# Design review: a nanobody against an RNA 2',3'-cyclic phosphodiesterase

The target, an RNA 2',3'-cyclic phosphodiesterase from the Parcubacteria group: MMHRIFIAINLPEDIKKQLIGYQKKIEGLFQPPVPIRWTHKDNLHITLEFLGNLSDDEVAKVCRDTEEFAKNHEPFTITLDKISYGPSNKIPPRMVWVSGPKITELNLIPHITLGRIKMWEFRQIDPEERPQINEDVNLIFEVISIEVMESALKKGGPNYTILESCPLQNL

The starting nanobody (VHH): EVQLVESGGGLVQAGGSLRLSCAASGSIKNIIDMGWYRQAPGKQRVVVASIDKDGDIYYSNSVKGRFTISRDNAKNTVYLQMNSLKPEDTAVYYCWLRQLLNQQYWGQGTQVTVSS

A model of the two together, with the target as the first chain:
């Protein structure tokens, strides 16, 4: 049986509530119909690694390796400071996301997808008339675990399940 | 702890061929990407070719059509077949590997010298 797997950082509830507020703020920059499919609160996360379709044995190995990684790393802080179109190298963009400074512990730039652009509708807007998105934010939280996630497409969009939560360790 | 052992470098005349090999050993986990970088004297190390766990391949424009990367997952080994070599291909070639959660490893490098 094949499973669609990624590794993620899940968010505190207060952070998710603030992100929902920002989705509404950004939505207000557009004339209806808004060409953005907003991410549900329960699906907001930071992806660390996308692994694609894995067998049961491959999932088991990912879980063990992720747990081993977590045992050797301490909790750390993430700061998110800007909402913009993303990815930065795509024209037209594919999404609206929040980002922040590189996470030194993982050598990656954190992103949370707030919404995915409906490309057909977005392309109808002349490039000069597309809203600018450049919102400064200040979202700070501590990461105490990383999770192996499964993605399934269900009615209403993707559904994410935690297969294993891997606590970071005070070393 | 992952060790990468390169082999196959050397001196060759322009138009010739070499095959590089790199075997990974040690605490092998989930390998995401394997590949080759090269560094000419006084230049930055740059990507030559890479291959990911799904078999998707990247080649730099300077080697496309001349070099072929391949991977033997059972042996944790990556290969670079280098054909139609030019003096501009002269460099130290480094094996590179990326494991789960961005853990990266480098080989010691192997010299490739292409004479006119």
């Amino acid at each position: 049986m094949m499973h669609r797997i990624f590794i993620a950082i899940n968010l505190p509830e207060d952070i998710k509530k603030q992100l929902i507020g920002y989705q509404k703020k950004i939505e207000g920059l557009f004339q209806p119909p808004v060409p953005i499919r907003w991410t549900h609160k329960d699906n907001l996360h930071i992806t660390l690694e996308f692994l694609g379709n894995l067998s049961d044995d491959e999932v088991a190995k990912v879980c063990r390796d992720t747990e081993e990684f977590a045992k050797n790393h301490e909790p750390f802080t993430i700061t998110l400071d800007k909402i913009s179109y993303g990815p930065s190298n795509k024209i037209p963009p594919r999404m609206v996301w929040v980002s922040g400074p590189k996470i030194t512990e993982l050598n990656l730039i954190p992103h949370i997808t707030l919404g995915r652009i409906k490309m057909w509708e977005f392309r109808q807007i002349d490039p000069e008339e597309r809203p600018q998105i450049n919102e400064d934010v200040n979202l700070i939280f501590e990461v105490i675990s990383i999770e192996v996630m499964e993605s399934a497409l269900k009615k209403g969009g993707p559904n994410y399940t935690i297969l294993e939560s891997c606590p970071l360790q005070n070393l | 702890e992952v060790q990468l052992v390169e082999s196959g470098g050397g001196l060759v005349q322009a138009g010739g061929s070499l095959r590089l090999s790199c075997a990974a050993s040690g605490s092998i986990k989930n390998i995401i990407d394997m590949g080759w970088y090269r560094q000419a004297p006084g230049k930055q190390r740059v990507v030559v070719a890479s291959i990911d766990k799904d078999g998707d391949i990247y080649y730099s424009n300077s080697v496309k059509g001349r070099f072929t990367i391949s991977r033997d997952n059972a042996k944790n080994t990556v290969y670079l077949q280098m054909n139609s070599l030019k003096p501009e291909d002269t460099a130290v070639y480094y094996c590179w590997l990326r494991q789960l959660l961005n853990q990266q490893y480098w080989g010691q490098g192997t010299q490739v010298t292409v004479s006119s």

The target site combined acidic residues (Glu49, Asp65, Glu68) with hydrophobic ones (Ile7, Leu48, Leu51, Phe69). The starting binder reached it through CDR1 and CDR3, with help from CDR2. Numbering is sequential along each chain and follows no antibody scheme.

All structures and binding outcomes here were computed, and none was measured. Each round mutated the parent, meaning the best design so far.

## CDR1 at the acidic helix, and the CDR3 tip

Round 1 combined Lys29→Arg and Leu100→Val. Binder Lys29 had rested against target Asp65 and formed a salt bridge with Glu68, while binder Leu100 had touched target Ile7, Leu51 and Asp65. The variant's predicted grip was far looser than the parent's. It could not be placed reliably, and neither mutation could be blamed alone.

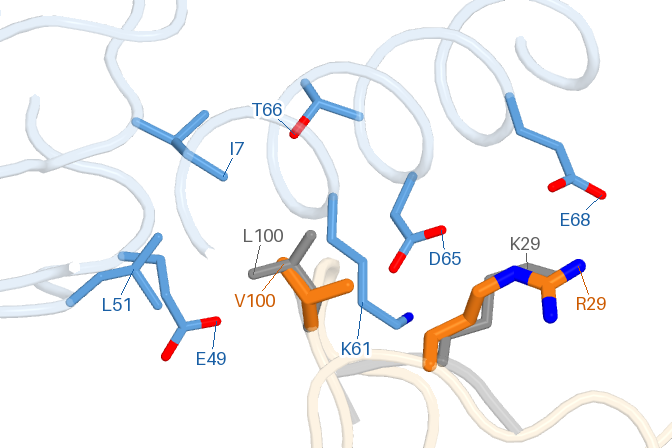
Lys29→Arg and Leu100→Val laid onto the parent's pose, with old side chains gray, new ones orange and target residues, including Ile7, Asp65 and Glu68, blue. The close-ups each come from a single predicted structure, whose polar contacts are dashed; some don't hold up in repeat predictions, and the text doesn't count them.

Round 2 changed only the salt-bridging lysine, with Lys29→His. The binder was then expected to bind less tightly. Its position was uncertain, but a shorter, mostly neutral histidine would plausibly pair less well with target Glu68.

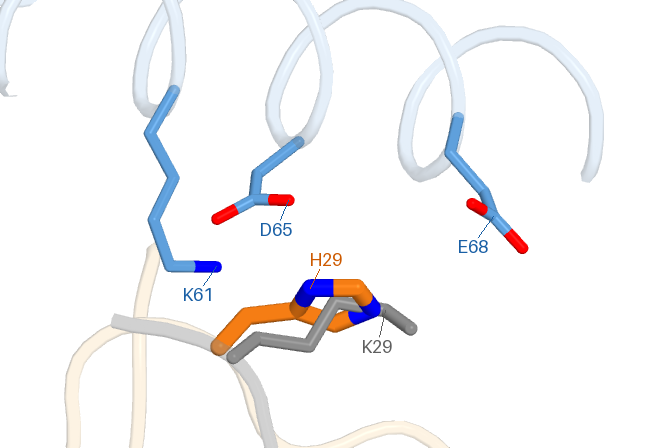
Lys29→His beside target Lys61, Asp65 and Glu68.

Round 3 replaced the same lysine through Lys29→Tyr. In the model, the target was engaged worse than by the parent. Tyrosine lay against target Glu68 and Phe69, but binder Asn30 lost its hydrogen bonds to target Asp65, and binder Ile32 left target Glu49. The ring apparently unsettled CDR1 besides removing its salt bridge.

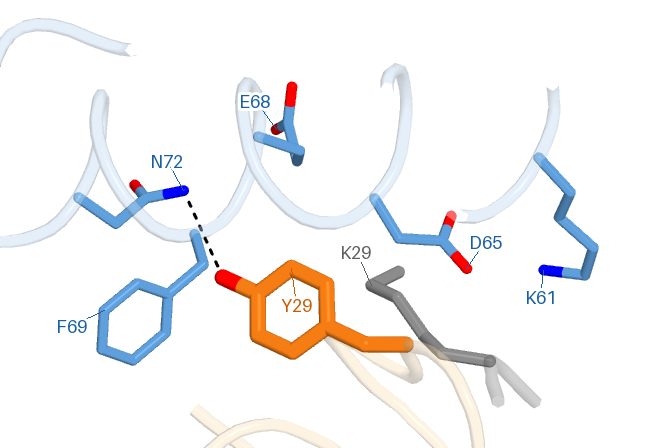
Lys29→Tyr with target Asp65, Glu68 and Phe69.

Round 4 made Leu101→Gln in CDR3. The leucine had nestled among target Ile7, Leu48 and Phe69, with a backbone hydrogen bond to Glu49. The computed grip was far looser, and no dependable pose emerged. A polar amide was probably costly to bury among those hydrophobic side chains.

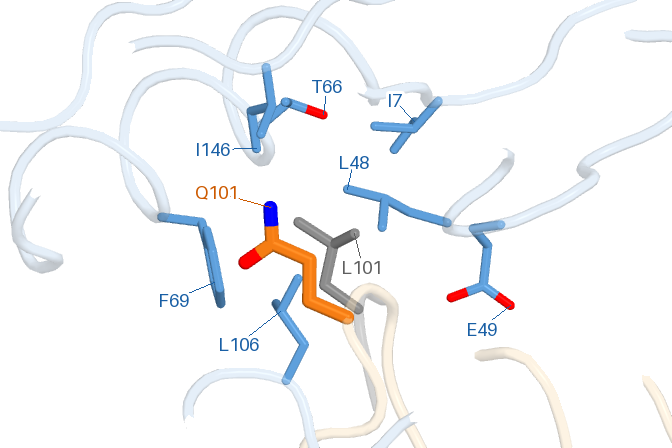
Leu101→Gln laid onto the parent's pose, with target Ile7, Leu48 and Phe69.

Round 5 made Asn30→Ser, where the asparagine had formed hydrogen bonds to target Asp65, including a backbone one. This binder was predicted to bind more tightly and became the parent. Serine kept the same bonds, so the contacts did not explain the gain.

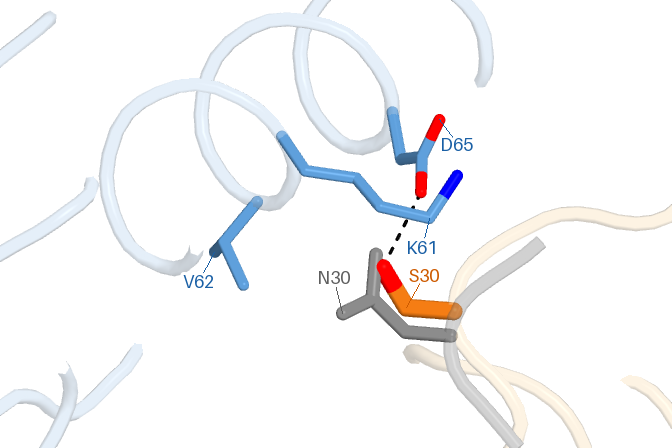
Asn30→Ser with target Lys61, Val62 and Asp65.

## Around target Glu49 and the Asn107 loop

Round 6 made Asp33→Gly at a CDR1 position with no lasting target contact. With glycine in place, modelled engagement was far worse, and the binder had no clear placement. Direct contacts offered no explanation, though glycine may have made the loop too flexible.

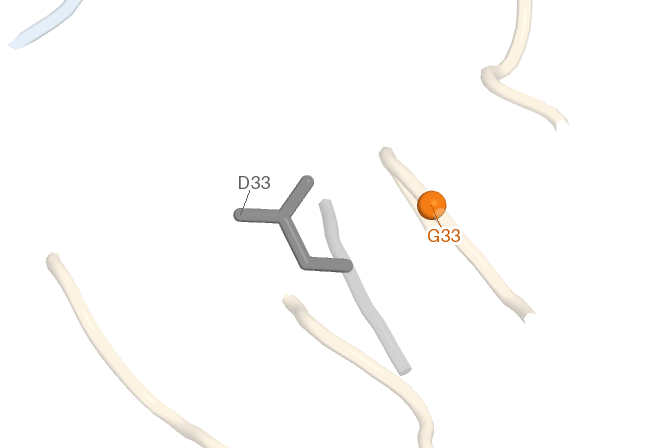
Asp33→Gly, with no target residue near enough to draw.

Round 7 paired Leu100→Tyr with Asn102→Asp. The leucine had contacted target Ile7, Leu51 and Asp65, and the asparagine had hydrogen-bonded to the target backbone at Leu106 and Asn107. The predicted grip was far looser. In a different pose, tyrosine met target Ile7, Asp65 and Phe69 and hydrogen-bonded to Thr66, while the new aspartate sat near target Glu49. Extra bulk and charge repulsion could both have contributed.

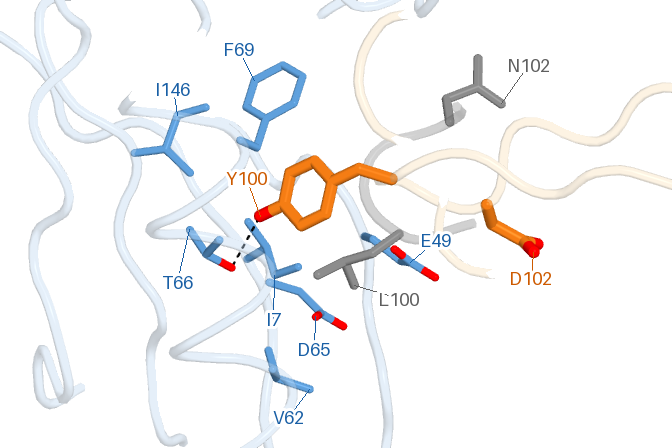
Leu100→Tyr and Asn102→Asp with target Ile7, Glu49, Thr66 and Phe69.

Round 8 combined Ser30→Arg and Ile32→Val, changing residues that had touched target Asp65 and Glu49, respectively. The binder was expected to bind less tightly. Arginine kept only the backbone bond to target Asp65, and valine scarcely reached Glu49. Binder Lys53 also let go of target Leu51, and binder Arg98 lost its salt bridge to target Glu49. Either mutation might have caused this wider disturbance.

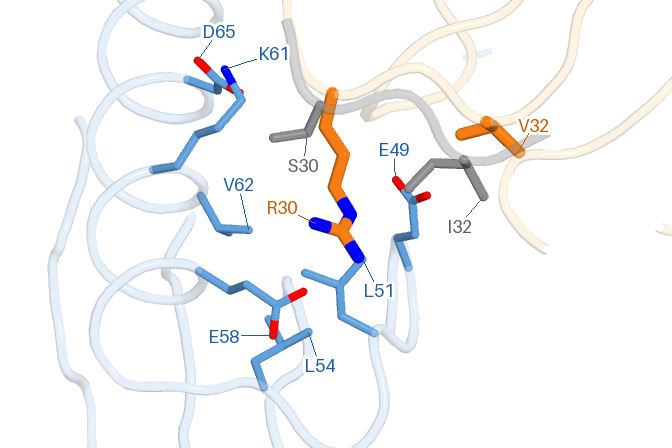
Ser30→Arg and Ile32→Val with target Glu49, Leu51 and Asp65.

Round 9 made Asn102→Val, replacing the amide bonded to the target's loop backbone. The target was predicted to be engaged far worse than by the parent. No trustworthy pose resulted, possibly because valine's side chain cannot form hydrogen bonds.

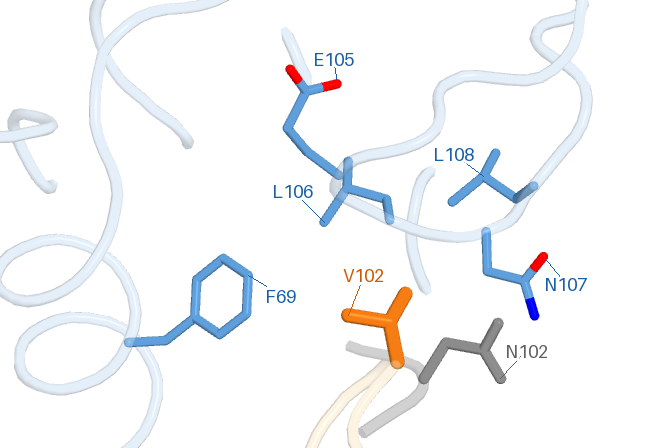
Asn102→Val laid onto the parent's pose, with target Leu106 and Asn107.

Round 10 made Gln104→Arg, where the glutamine had only grazed target Asn107. The variant's modelled grip was looser. Arginine found no stable partner, and so small a change in contacts left the result unexplained.

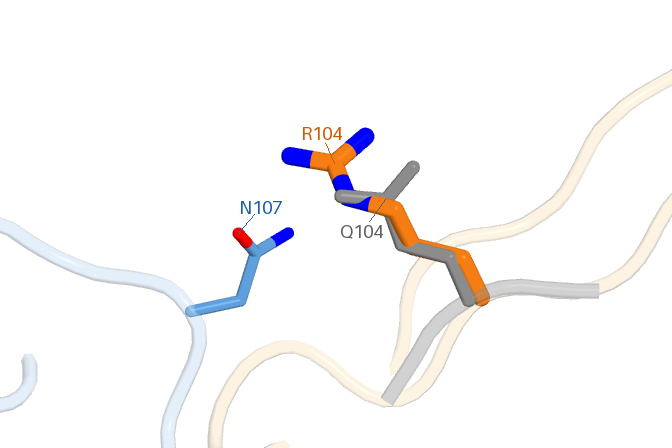
Gln104→Arg with target Asn107.

Round 11 joined Leu100→Phe with Asn102→Ser, altering the contacts with target Ile7, Leu51 and Asp65 and with the target loop. This binder was computed to bind far less tightly, and its pose was unresolved. The ring may have fitted poorly, or serine may have fallen short of the loop.

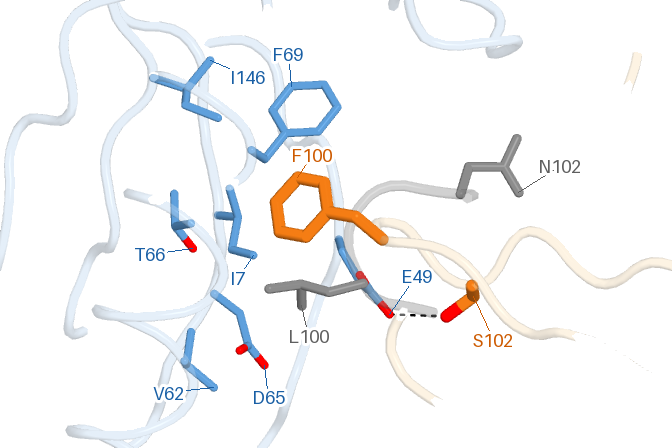
Leu100→Phe and Asn102→Ser with target Ile7, Glu49, Asp65 and Phe69.

## CDR1 and CDR2, from the helix to target Leu51

Round 12 combined Lys29→Pro and Asp54→Asn. The lysine had touched target Asp65 and paired with Glu68, whereas binder Asp54 had no regular target partner. Predicted engagement was worse than the parent's. Proline only brushed target Lys61 and Asp65, and asparagine gained no contact. The missing salt bridge was a likely cause, although the mutations were not tested separately.

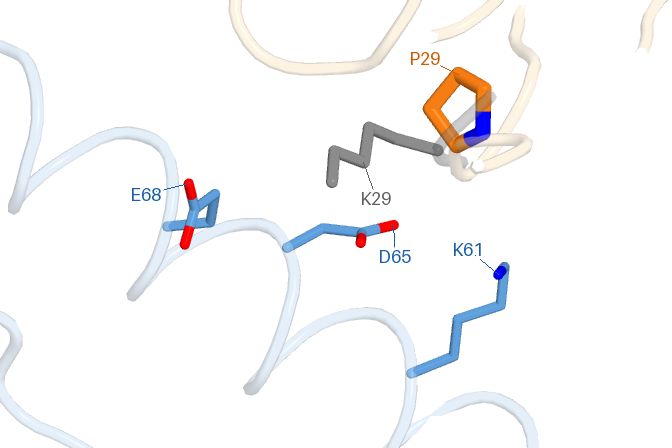
Lys29→Pro with target Lys61, Asp65 and Glu68.

Round 13 paired Ser30→Phe with Gln104→Arg. The serine had hydrogen-bonded to target Asp65, and the glutamine had skimmed target Asn107. The predicted grip was tighter, and both mutations passed into the new parent.

Phenylalanine kept the backbone bond to target Asp65 and settled against Leu54, Glu58, Lys61 and Val62. Binder Leu100 gained contacts with target Val62 and Thr66, although binder Asn102 lost its bond to target Leu106. The arginine again had no stable partner, and alone it had set the same parent back in round 10. The gain therefore probably came from the ring covering hydrophobic side chains and the carbon stems of charged ones.

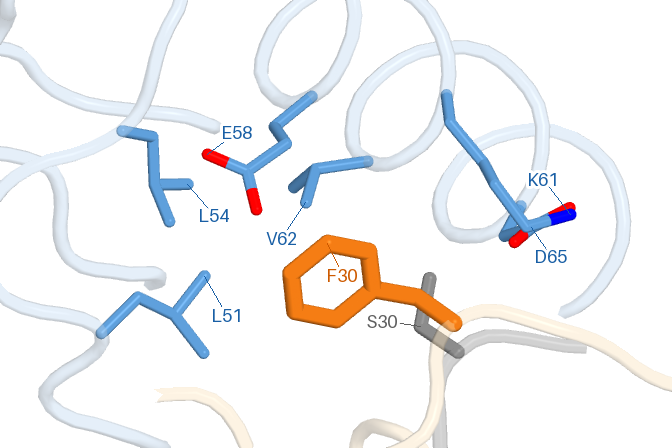
Ser30→Phe with target Leu54, Glu58, Lys61, Val62 and Asp65.

Round 14 applied Lys29→His to this parent, whose lysine still touched target Asp65 and paired with Glu68. The binder was expected to bind far less tightly. Histidine retained only the Asp65 contact, the pose shifted, and binder Leu100 lost target Ile7, Val62 and Thr66. This suggested that the salt bridge helped hold the whole binder in position.

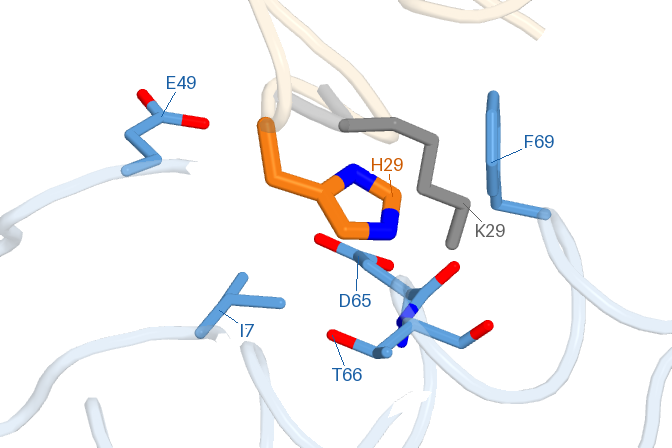
Lys29→His with the parent laid onto the new pose, showing target Ile7, Asp65, Thr66 and Phe69.

Round 15 made Lys53→Phe in CDR2. The lysine had leaned on target Leu51 and hydrogen-bonded to its backbone. In the model, the target was engaged about as well as by the parent, which was retained. Phenylalanine touched target Leu51 and Leu54, and binder Asn102 regained its bond to target Leu106. These gains may have offset the lysine's lost hydrogen bond.

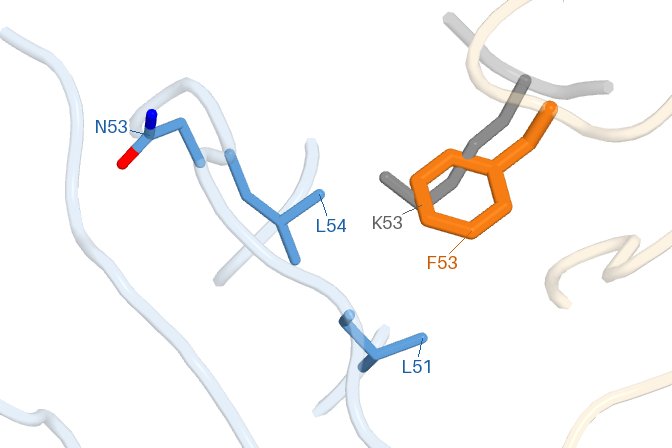
Lys53→Phe with target Leu51, Asn53 and Leu54.

## The whole interface

The best design came from round 13 and differed from the start by Asn30→Phe and Gln104→Arg. It was predicted to bind far better than the start, with moderate confidence in the modelled interface.

Its sequence: EVQLVESGGGLVQAGGSLRLSCAASGSIKFIIDMGWYRQAPGKQRVVVASIDKDGDIYYSNSVKGRFTISRDNAKNTVYLQMNSLKPEDTAVYYCWLRQLLNQRYWGQGTQVTVSS

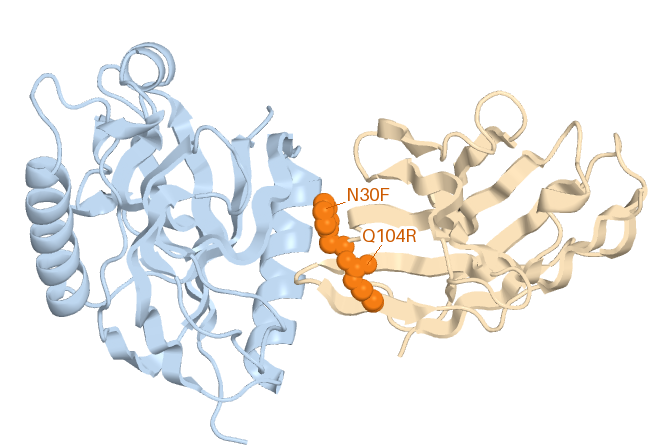
The final complex, with the target pale blue, the binder pale orange and the mutated binder side chains, Phe30 and Arg104, as orange spheres.

The predictions favored a hydrophobic center built on binder Leu100 and Leu101, covering target Ile7, Leu48, Leu51 and the neighboring helix. In CDR1 they favored lysine at position 29, paired with target Glu68, and an aromatic ring at position 30, reaching target Leu54 and Val62. Binder Ile32 and Arg98 met target Glu49, and binder Gln103 met target Phe69, though none was varied alone. Binder position 53 accepted lysine or phenylalanine, and Arg104 was carried along without evidence of a benefit of its own.

The predictions disfavored removing the binder's positive charge at 29, or placing a polar residue at 101 or glycine at 33. Asparagine remained the safest choice at 102, even though its loop contacts faded in the best design. Smaller or aromatic residues at 100 also fared badly, but were only tried alongside other mutations.